# Single edits to a minibinder against a Leptospira DUF1877 family protein

The target is a DUF1877 family protein from Leptospira.

Target sequence: MQTPFNIYFHPNELEGTAYIEFLPGNYLGKCWNENSIFLDENTFSIFEDVFEEIIESYDHYAFQELSESKFDVLLQSLGIRLEEIRNDSLFSKSGKTLSLPEKELIQKEIQSNKEGAIEVLERFTLWIQELKKQNIALSILGI

Starting binder sequence: MEEEIVDELYEIAKEDKEENGTYDVPRKDIEDVIKKYSDDDLSEDEFDDIMNEALTNLKERIRQ

In silico complex, binder last:
Amino acid sequence: MQTPFNIYFHPNELEGTAYIEFLPGNYLGKCWNENSIFLDENTFSIFEDVFEEIIESYDHYAFQELSESKFDVLLQSLGIRLEEIRNDSLFSKSGKTLSLPEKELIQKEIQSNKEGAIEVLERFTLWIQELKKQNIALSILGI
Amino acid sequence: MEEEIVDELYEIAKEDKEENGTYDVPRKDIEDVIKKYSDDDLSEDEFDDIMNEALTNLKERIRQ
Repeated sequence: MQTPFNIYFHPNELEGTAYIEFLPGNYLGKCWNENSIFLDENTFSIFEDVFEEIIESYDHYAFQELSESKFDVLLQSLGIRLEEIRNDSLFSKSGKTLSLPEKELIQKEIQSNKEGAIEVLERFTLWIQELKKQNIALSILGI
Repeated sequence: MEEEIVDELYEIAKEDKEENGTYDVPRKDIEDVIKKYSDDDLSEDEFDDIMNEALTNLKERIRQ
């Protein structure tokens, strides 16, 4: 069975509440914003550890912000993860905060749908690049 | 009214956490709870406003 990996670009596509929201700009007291993108937990697990390394005291349930100054390191880390997936060398250069069981689970999910994982990560990376061009910070609104 | 909506959604989310390890409330359940505590006269825009406000408050409570 192939694991779905999806990015949602509209709040009306969401089938429940368990999505991480990536909101351009600052959190202004509202969730499910029109300009946000959304990932379910399984999809975000492909690269959530990248955020854990970049954001001090990262919390899966918190509402946190990533300043523009961090976008270059974010993009570099996403690029490393993408190349690791493409080359079947997952976590060879990253994943230091993940336990062995976590790494094994993520690897199994990615191997079930390698093409889908690559596509999602490429689309997310392009979306971040657009925010960087616009000099817009990013809010990460947890579950 | 909104406190009652959020309270009920939070109980559903906690039940899901215990059963499935996630804090998920299906969209249909959100809509049903809102309708339970709301007048039949809600416009689409009013319903969306209530949904966004309830969802926001739910997530604020979960992150605590």

All structures and changes in binding described here are computational predictions, and none has been checked by measurement.

## 1. Glu60→Lys

The Glu60→Lys mutant is predicted to bind essentially as well as the baseline, the best design so far, which here is the starting binder. Glu60, in binder helix 3, hydrogen-bonds to target Tyr27, whereas lysine only grazes that ring. New contacts, from binder Lys59 to target Ile143 and from binder Ile62 to target Tyr61, may offset the loss. The edit is not kept.

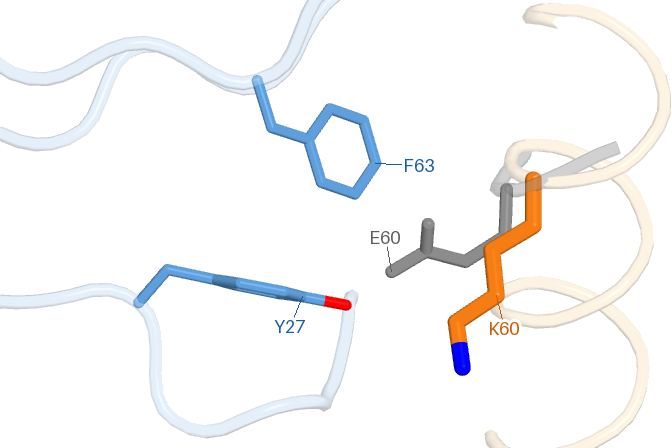
Glu60→Lys near target Tyr27 and Phe63, with the old side chain in gray, the new one in orange and target residues in blue. Here and below, any dashes link polar atoms that lie close in one sampled model; only those that persist from model to model count as bonds in the text.

## 2. Tyr10→Phe

Following Tyr10→Phe, the target is predicted to be bound about as well as by the baseline. Neither ring makes lasting contact with the target from this position in helix 1, which probably explains why the hydroxyl is dispensable. Binder Asn52 loses its contact with target Lys30 at no evident cost. The baseline keeps tyrosine.

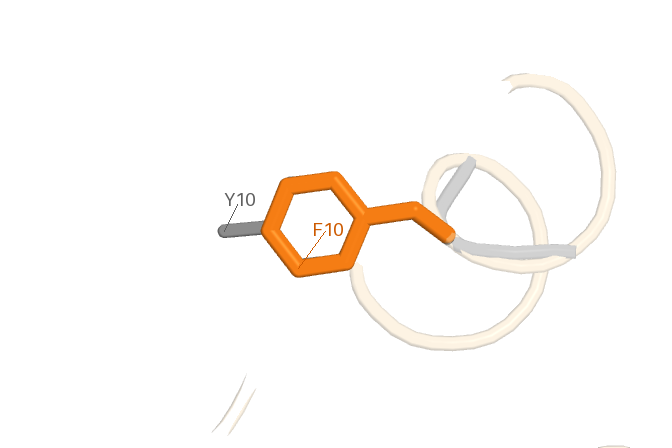
Tyr10→Phe, with no target residue close enough to be drawn.

## 3. Ile30→Asp

Following Ile30→Asp, the binder is expected to hold the target far less tightly. Ile30, in helix 2, rests against target Thr17, which aspartate scarcely reaches. Binder Arg27 also loses its hydrogen bond to target Pro11 and its contact with target Trp32. Placing a charge at a nonpolar contact probably unsettles this whole patch, and the edit is dropped.

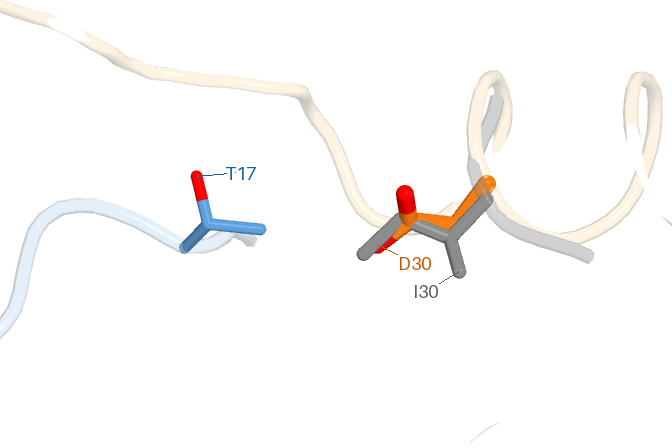
Ile30→Asp beside target Thr17.

## 4. Arg27→Tyr

The predicted effect of Arg27→Tyr is to reduce binding relative to the baseline. From helix 2, arginine hydrogen-bonds to the backbone of target Pro11 and Leu14 and lies against target Glu15 and Trp32. Tyrosine retains only the Glu15 contacts, including a bond between the two backbones. Its rigid ring apparently cannot replace a flexible chain tipped with hydrogen-bond donors, and arginine stays.

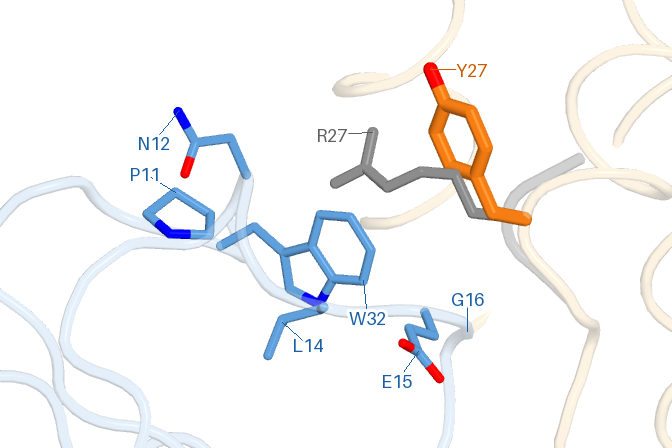
Arg27→Tyr among target Pro11, Asn12, Leu14, Glu15, Gly16 and Trp32.

## 5. Asn52→Asp

After Asn52→Asp, the target is expected to be held about as well as by the baseline. Asn52, in helix 3, lies against target Lys30, and aspartate keeps that contact while adding a salt bridge. The gain may be cancelled by the cost of desolvating the charges, or by the loss of the bond from binder Lys59 to the backbone of target Gly142. The edit is not adopted.

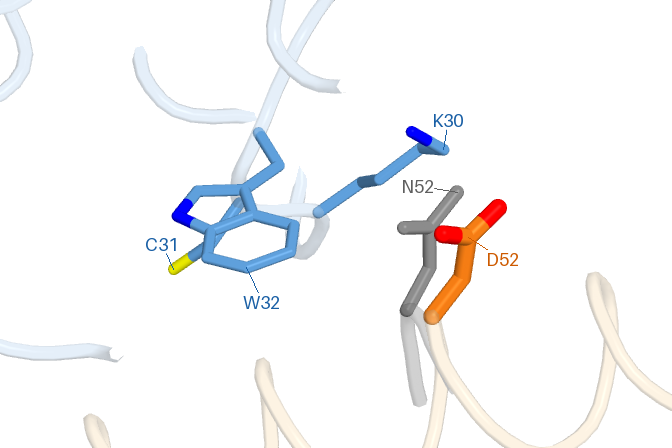
Asn52→Asp near target Lys30, Cys31 and Trp32.

## 6. Glu60→Val

With Glu60→Val, the binder is predicted to bind less tightly than the baseline. Valine gives up the hydrogen bond to target Tyr27 and makes no stable target contact, while binder Lys59 trades contact with target Cys31 for target Ile143. Since lysine is tolerated here without that bond, the cause may instead be valine's short, β-branched side chain, which suits a helix poorly. Glutamate is retained.

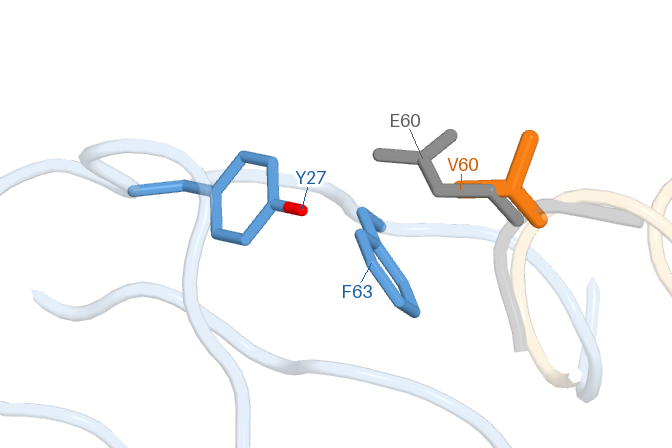
Glu60→Val near target Tyr27 and Phe63.

## 7. Arg63→Lys

Relative to the baseline, Arg63→Lys does essentially nothing to predicted binding. At the end of helix 3, both side chains lean on target Phe63, and no other contact changes. A long, basic side chain seems sufficient against this ring, with no special need for the guanidinium group. The baseline is unchanged.

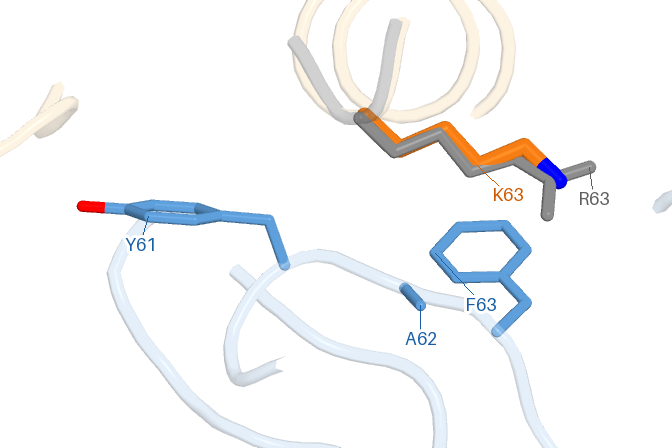
Arg63→Lys beside target Tyr61, Ala62 and Phe63.

## 8. Lys59→Met

Following Lys59→Met, the target is predicted to be bound less well than by the baseline. Lys59, in helix 3, contacts target Cys31 and Phe63 and hydrogen-bonds to the backbone of target Thr17 and Gly142. Methionine fits against target Thr17, Cys31 and Ile143 but cannot donate those bonds, and binder Ile30, Leu55 and Thr56 also lose packing. The site appears to need the amine, so lysine stays.

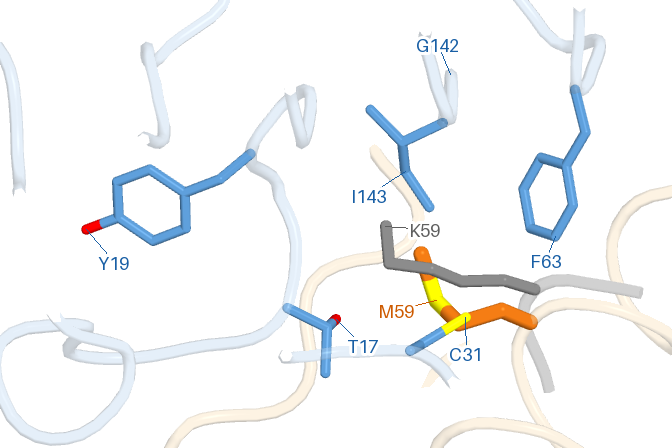
Lys59→Met among target Thr17, Tyr19, Cys31, Phe63, Gly142 and Ile143.

## 9. Val25→Leu

Following Val25→Leu, the binder is expected to bind less tightly. Val25, in the loop between helices 1 and 2, hydrogen-bonds to target Thr17 through its backbone and also nestles against it. Leucine preserves these interactions, but binder Tyr23 and Ile30 lose their own contacts with that threonine. The larger side chain probably crowds its neighbours, and the edit is discarded.

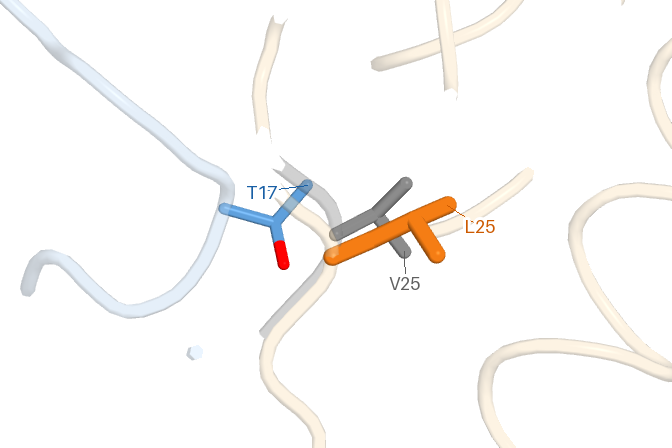
Val25→Leu beside target Thr17.

## 10. Val25→Asn

The Val25→Asn mutant shows a large drop in predicted binding relative to the baseline. Asparagine keeps the backbone hydrogen bonds to target Thr17 but not valine's nonpolar contact. Binder Tyr23 and Ile30 again disengage from that threonine, and binder Lys59 loses its bond to target Gly142. Taken with the leucine mutant, this suggests that both shape and hydrophobicity matter here. Valine is retained.

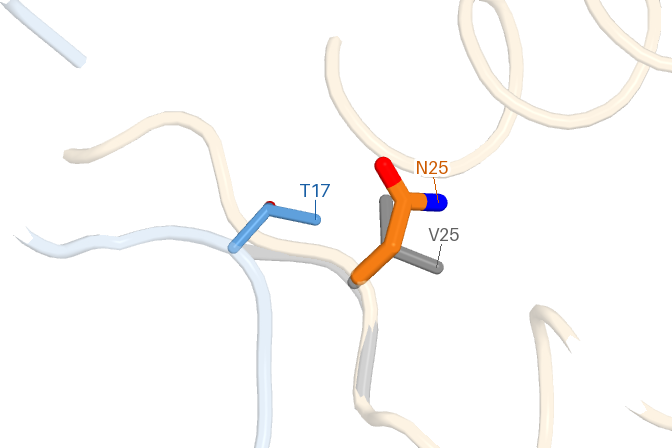
Val25→Asn beside target Thr17.

## 11. Asp24→Val

After Asp24→Val, the target is expected to be bound far more weakly than by the baseline. Asp24, in the same binder loop, hydrogen-bonds to the backbone of target Thr17 and Ala18, whereas valine only brushes them. Binder Arg27, Ile30 and Lys59 lose contacts as well. The carboxylate probably anchors the loop by accepting bonds from backbone amides, which a hydrocarbon cannot do. The edit is dropped.

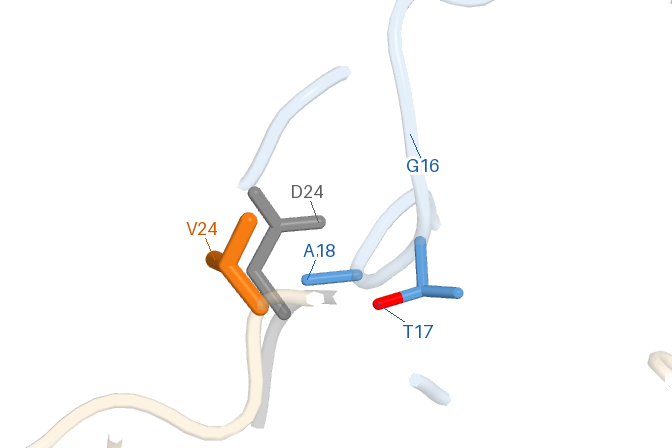
Asp24→Val next to target Gly16, Thr17 and Ala18.

## 12. Val25→Met

With Val25→Met, the binder is predicted to bind far less tightly. Methionine makes the same kinds of contact with target Thr17 as valine, and the only loss is the packing of binder Ile30 against that residue. A long side chain may strain a tight site, but the contacts alone do not explain so large an effect. Valine stays.

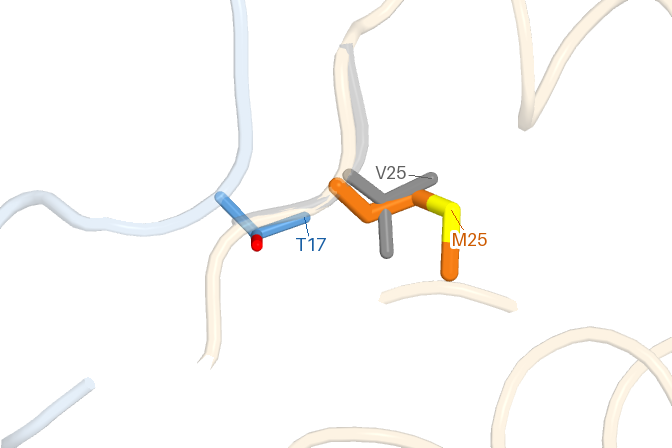
Val25→Met beside target Thr17.

## 13. Thr56→Tyr

The computed effect of Thr56→Tyr is to weaken binding relative to the baseline. Thr56, in helix 3, sits against target Lys30 and Cys31 and hydrogen-bonds to the latter's backbone. Tyrosine also reaches target Tyr27, Gly29 and Phe63 but forfeits that bond. Although other contacts form, including a salt bridge from binder Asp49 to target Lys30, binder Tyr23, Leu55 and Glu60 lose interactions. The bulky ring seems to disturb more than it contributes, and threonine is kept.

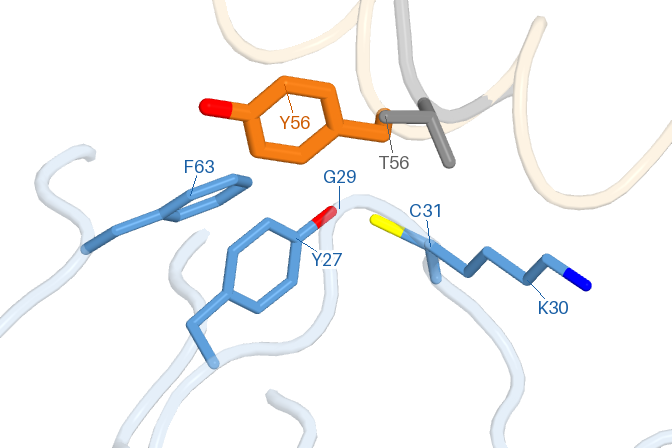
Thr56→Tyr among target Tyr27, Gly29, Lys30, Cys31 and Phe63.

## 14. Ile30→Gln

Following Ile30→Gln, the target is predicted to be held less well than by the baseline. Glutamine maintains contact with target Thr17, yet binder Arg27 lets go of target Pro11 and Trp32, as it does in the aspartate mutant. Isoleucine may therefore help to position the arginine. Glutamine perhaps costs less than aspartate because it is neutral and still reaches the target. The edit is not kept.

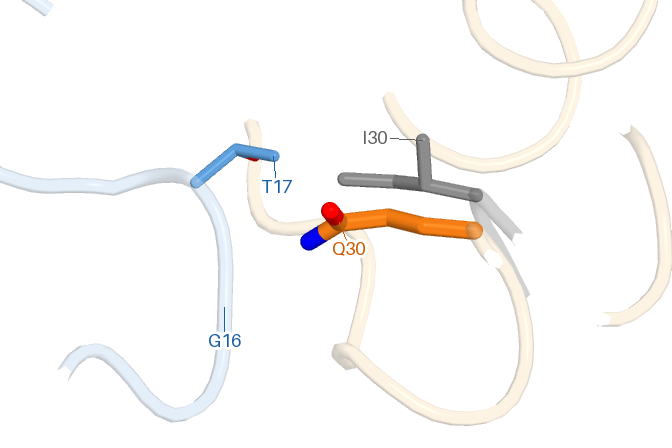
Ile30→Gln near target Gly16 and Thr17.

## 15. Met51→Glu

Following Met51→Glu, the binder is expected to bind about as tightly as the baseline. Met51, in helix 3, lies against target Trp32, with which glutamate has only marginal contact. Meanwhile, binder Asn52 gains a hydrogen bond to the backbone of target Cys31. Either the methionine contributes little or the new bond compensates. The baseline keeps methionine.

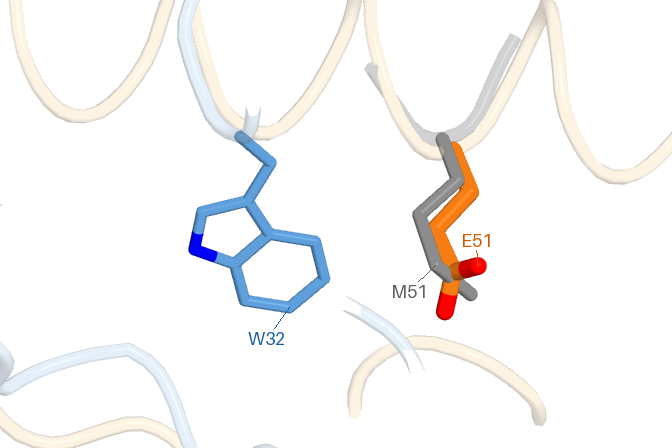
Met51→Glu beside target Trp32.

## 16. Arg27→Gln

Relative to the baseline, Arg27→Gln reduces predicted binding. Like tyrosine, glutamine retains the interactions with target Glu15 but loses the bonds to the backbone of target Pro11 and Leu14 and the contact with target Trp32. Glutamine can donate hydrogen bonds, so what it lacks is probably arginine's reach or charge. Arginine is retained.

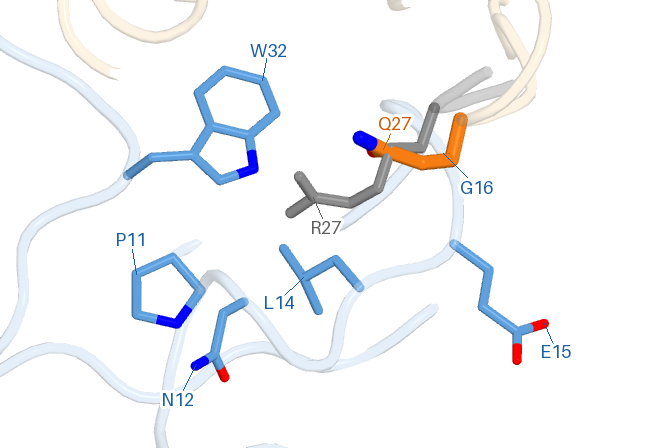
Arg27→Gln among target Pro11, Asn12, Leu14, Glu15, Gly16 and Trp32.

## 17. Asn52→Gln

After Asn52→Gln, the target is predicted to be bound better than by the baseline. Glutamine keeps the contact with target Lys30 and adds a hydrogen bond to the backbone of target Cys31, with nothing lost elsewhere. Its extra methylene probably brings the amide within easier reach of that backbone, an advantage that aspartate does not offer. This mutant becomes the baseline.

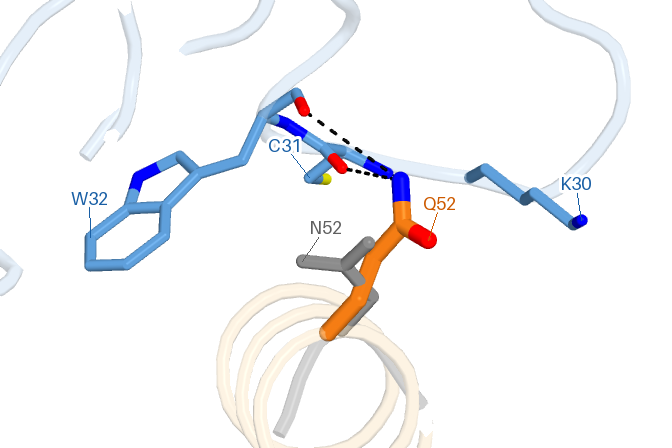
Asn52→Gln near target Lys30, Cys31 and Trp32.

## 18. Leu55→Val

Following Leu55→Val, the binder is expected to bind more tightly than the baseline, whose Gln52 it shares. Leu55, in helix 3, contacts target Thr17 and Trp32, while valine meets only the tryptophan. Binder Arg27 gains a contact with target Asn12. The smaller side chain may let the surfaces settle together, though the contacts do not clearly account for the gain. The edit is carried forward.

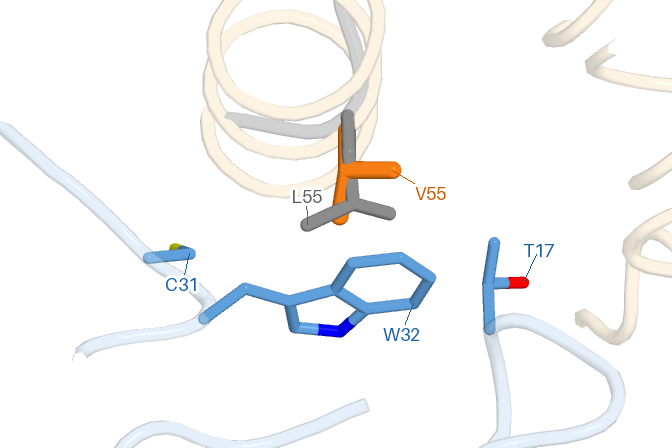
Leu55→Val near target Thr17, Cys31 and Trp32.

## The final design

The best design combines Asn52→Gln and Leu55→Val. It is predicted to bind far better than the starting binder, and its interface is modelled with confidence.

Final binder sequence: MEEEIVDELYEIAKEDKEENGTYDVPRKDIEDVIKKYSDDDLSEDEFDDIMQEAVTNLKERIRQ

In the final model, binder Gln52 hydrogen-bonds to the backbone of target Cys31 and Trp32 and no longer rests on target Lys30. Binder Ile30 and Leu58 lie against target Thr17, while binder Val25 engages it only through backbone hydrogen bonds. Binder Lys59 additionally bonds to the backbone of target Tyr19.

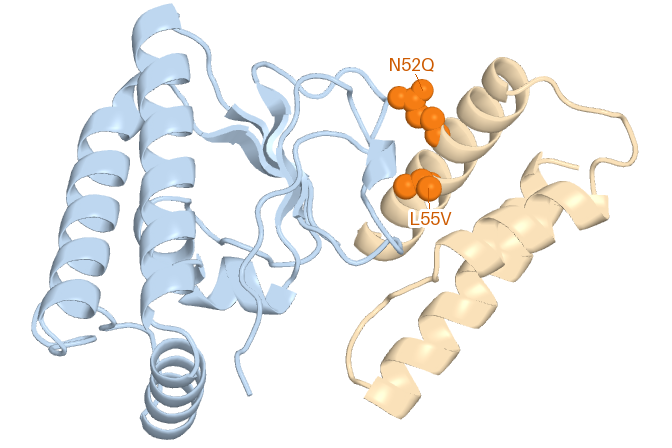
The final complex, with the target in pale blue, the binder in pale orange and the side chains from Asn52→Gln and Leu55→Val as orange spheres.

## What this target wants from a binder

The predictions favor a binder that hydrogen-bonds to the backbone of the target's loops and fits closely around target Thr17 and Trp32. On the binder, this calls for a carboxylate at position 24, a long arginine at 27, glutamine at 52, a small hydroxyl side chain at 56 and a lysine amine at 59. The preferred nonpolar residues are compact and branched: valine at 25, isoleucine at 30 and, at least alongside Gln52, valine at 55.

Binder positions 10, 51 and 63 each tolerate the one replacement tried, and position 60 accepts lysine in place of glutamate but fares worse with valine. The predictions disfavor larger or polar residues at 25, polar or charged residues at 30, and replacements at 24, 27, 56 or 59 that give up hydrogen bonds to the target backbone. Neither an added salt bridge at 52 nor the wider contact of an aromatic ring at 56 improves predicted binding; the favored edits are small changes in side-chain length that leave those hydrogen bonds intact.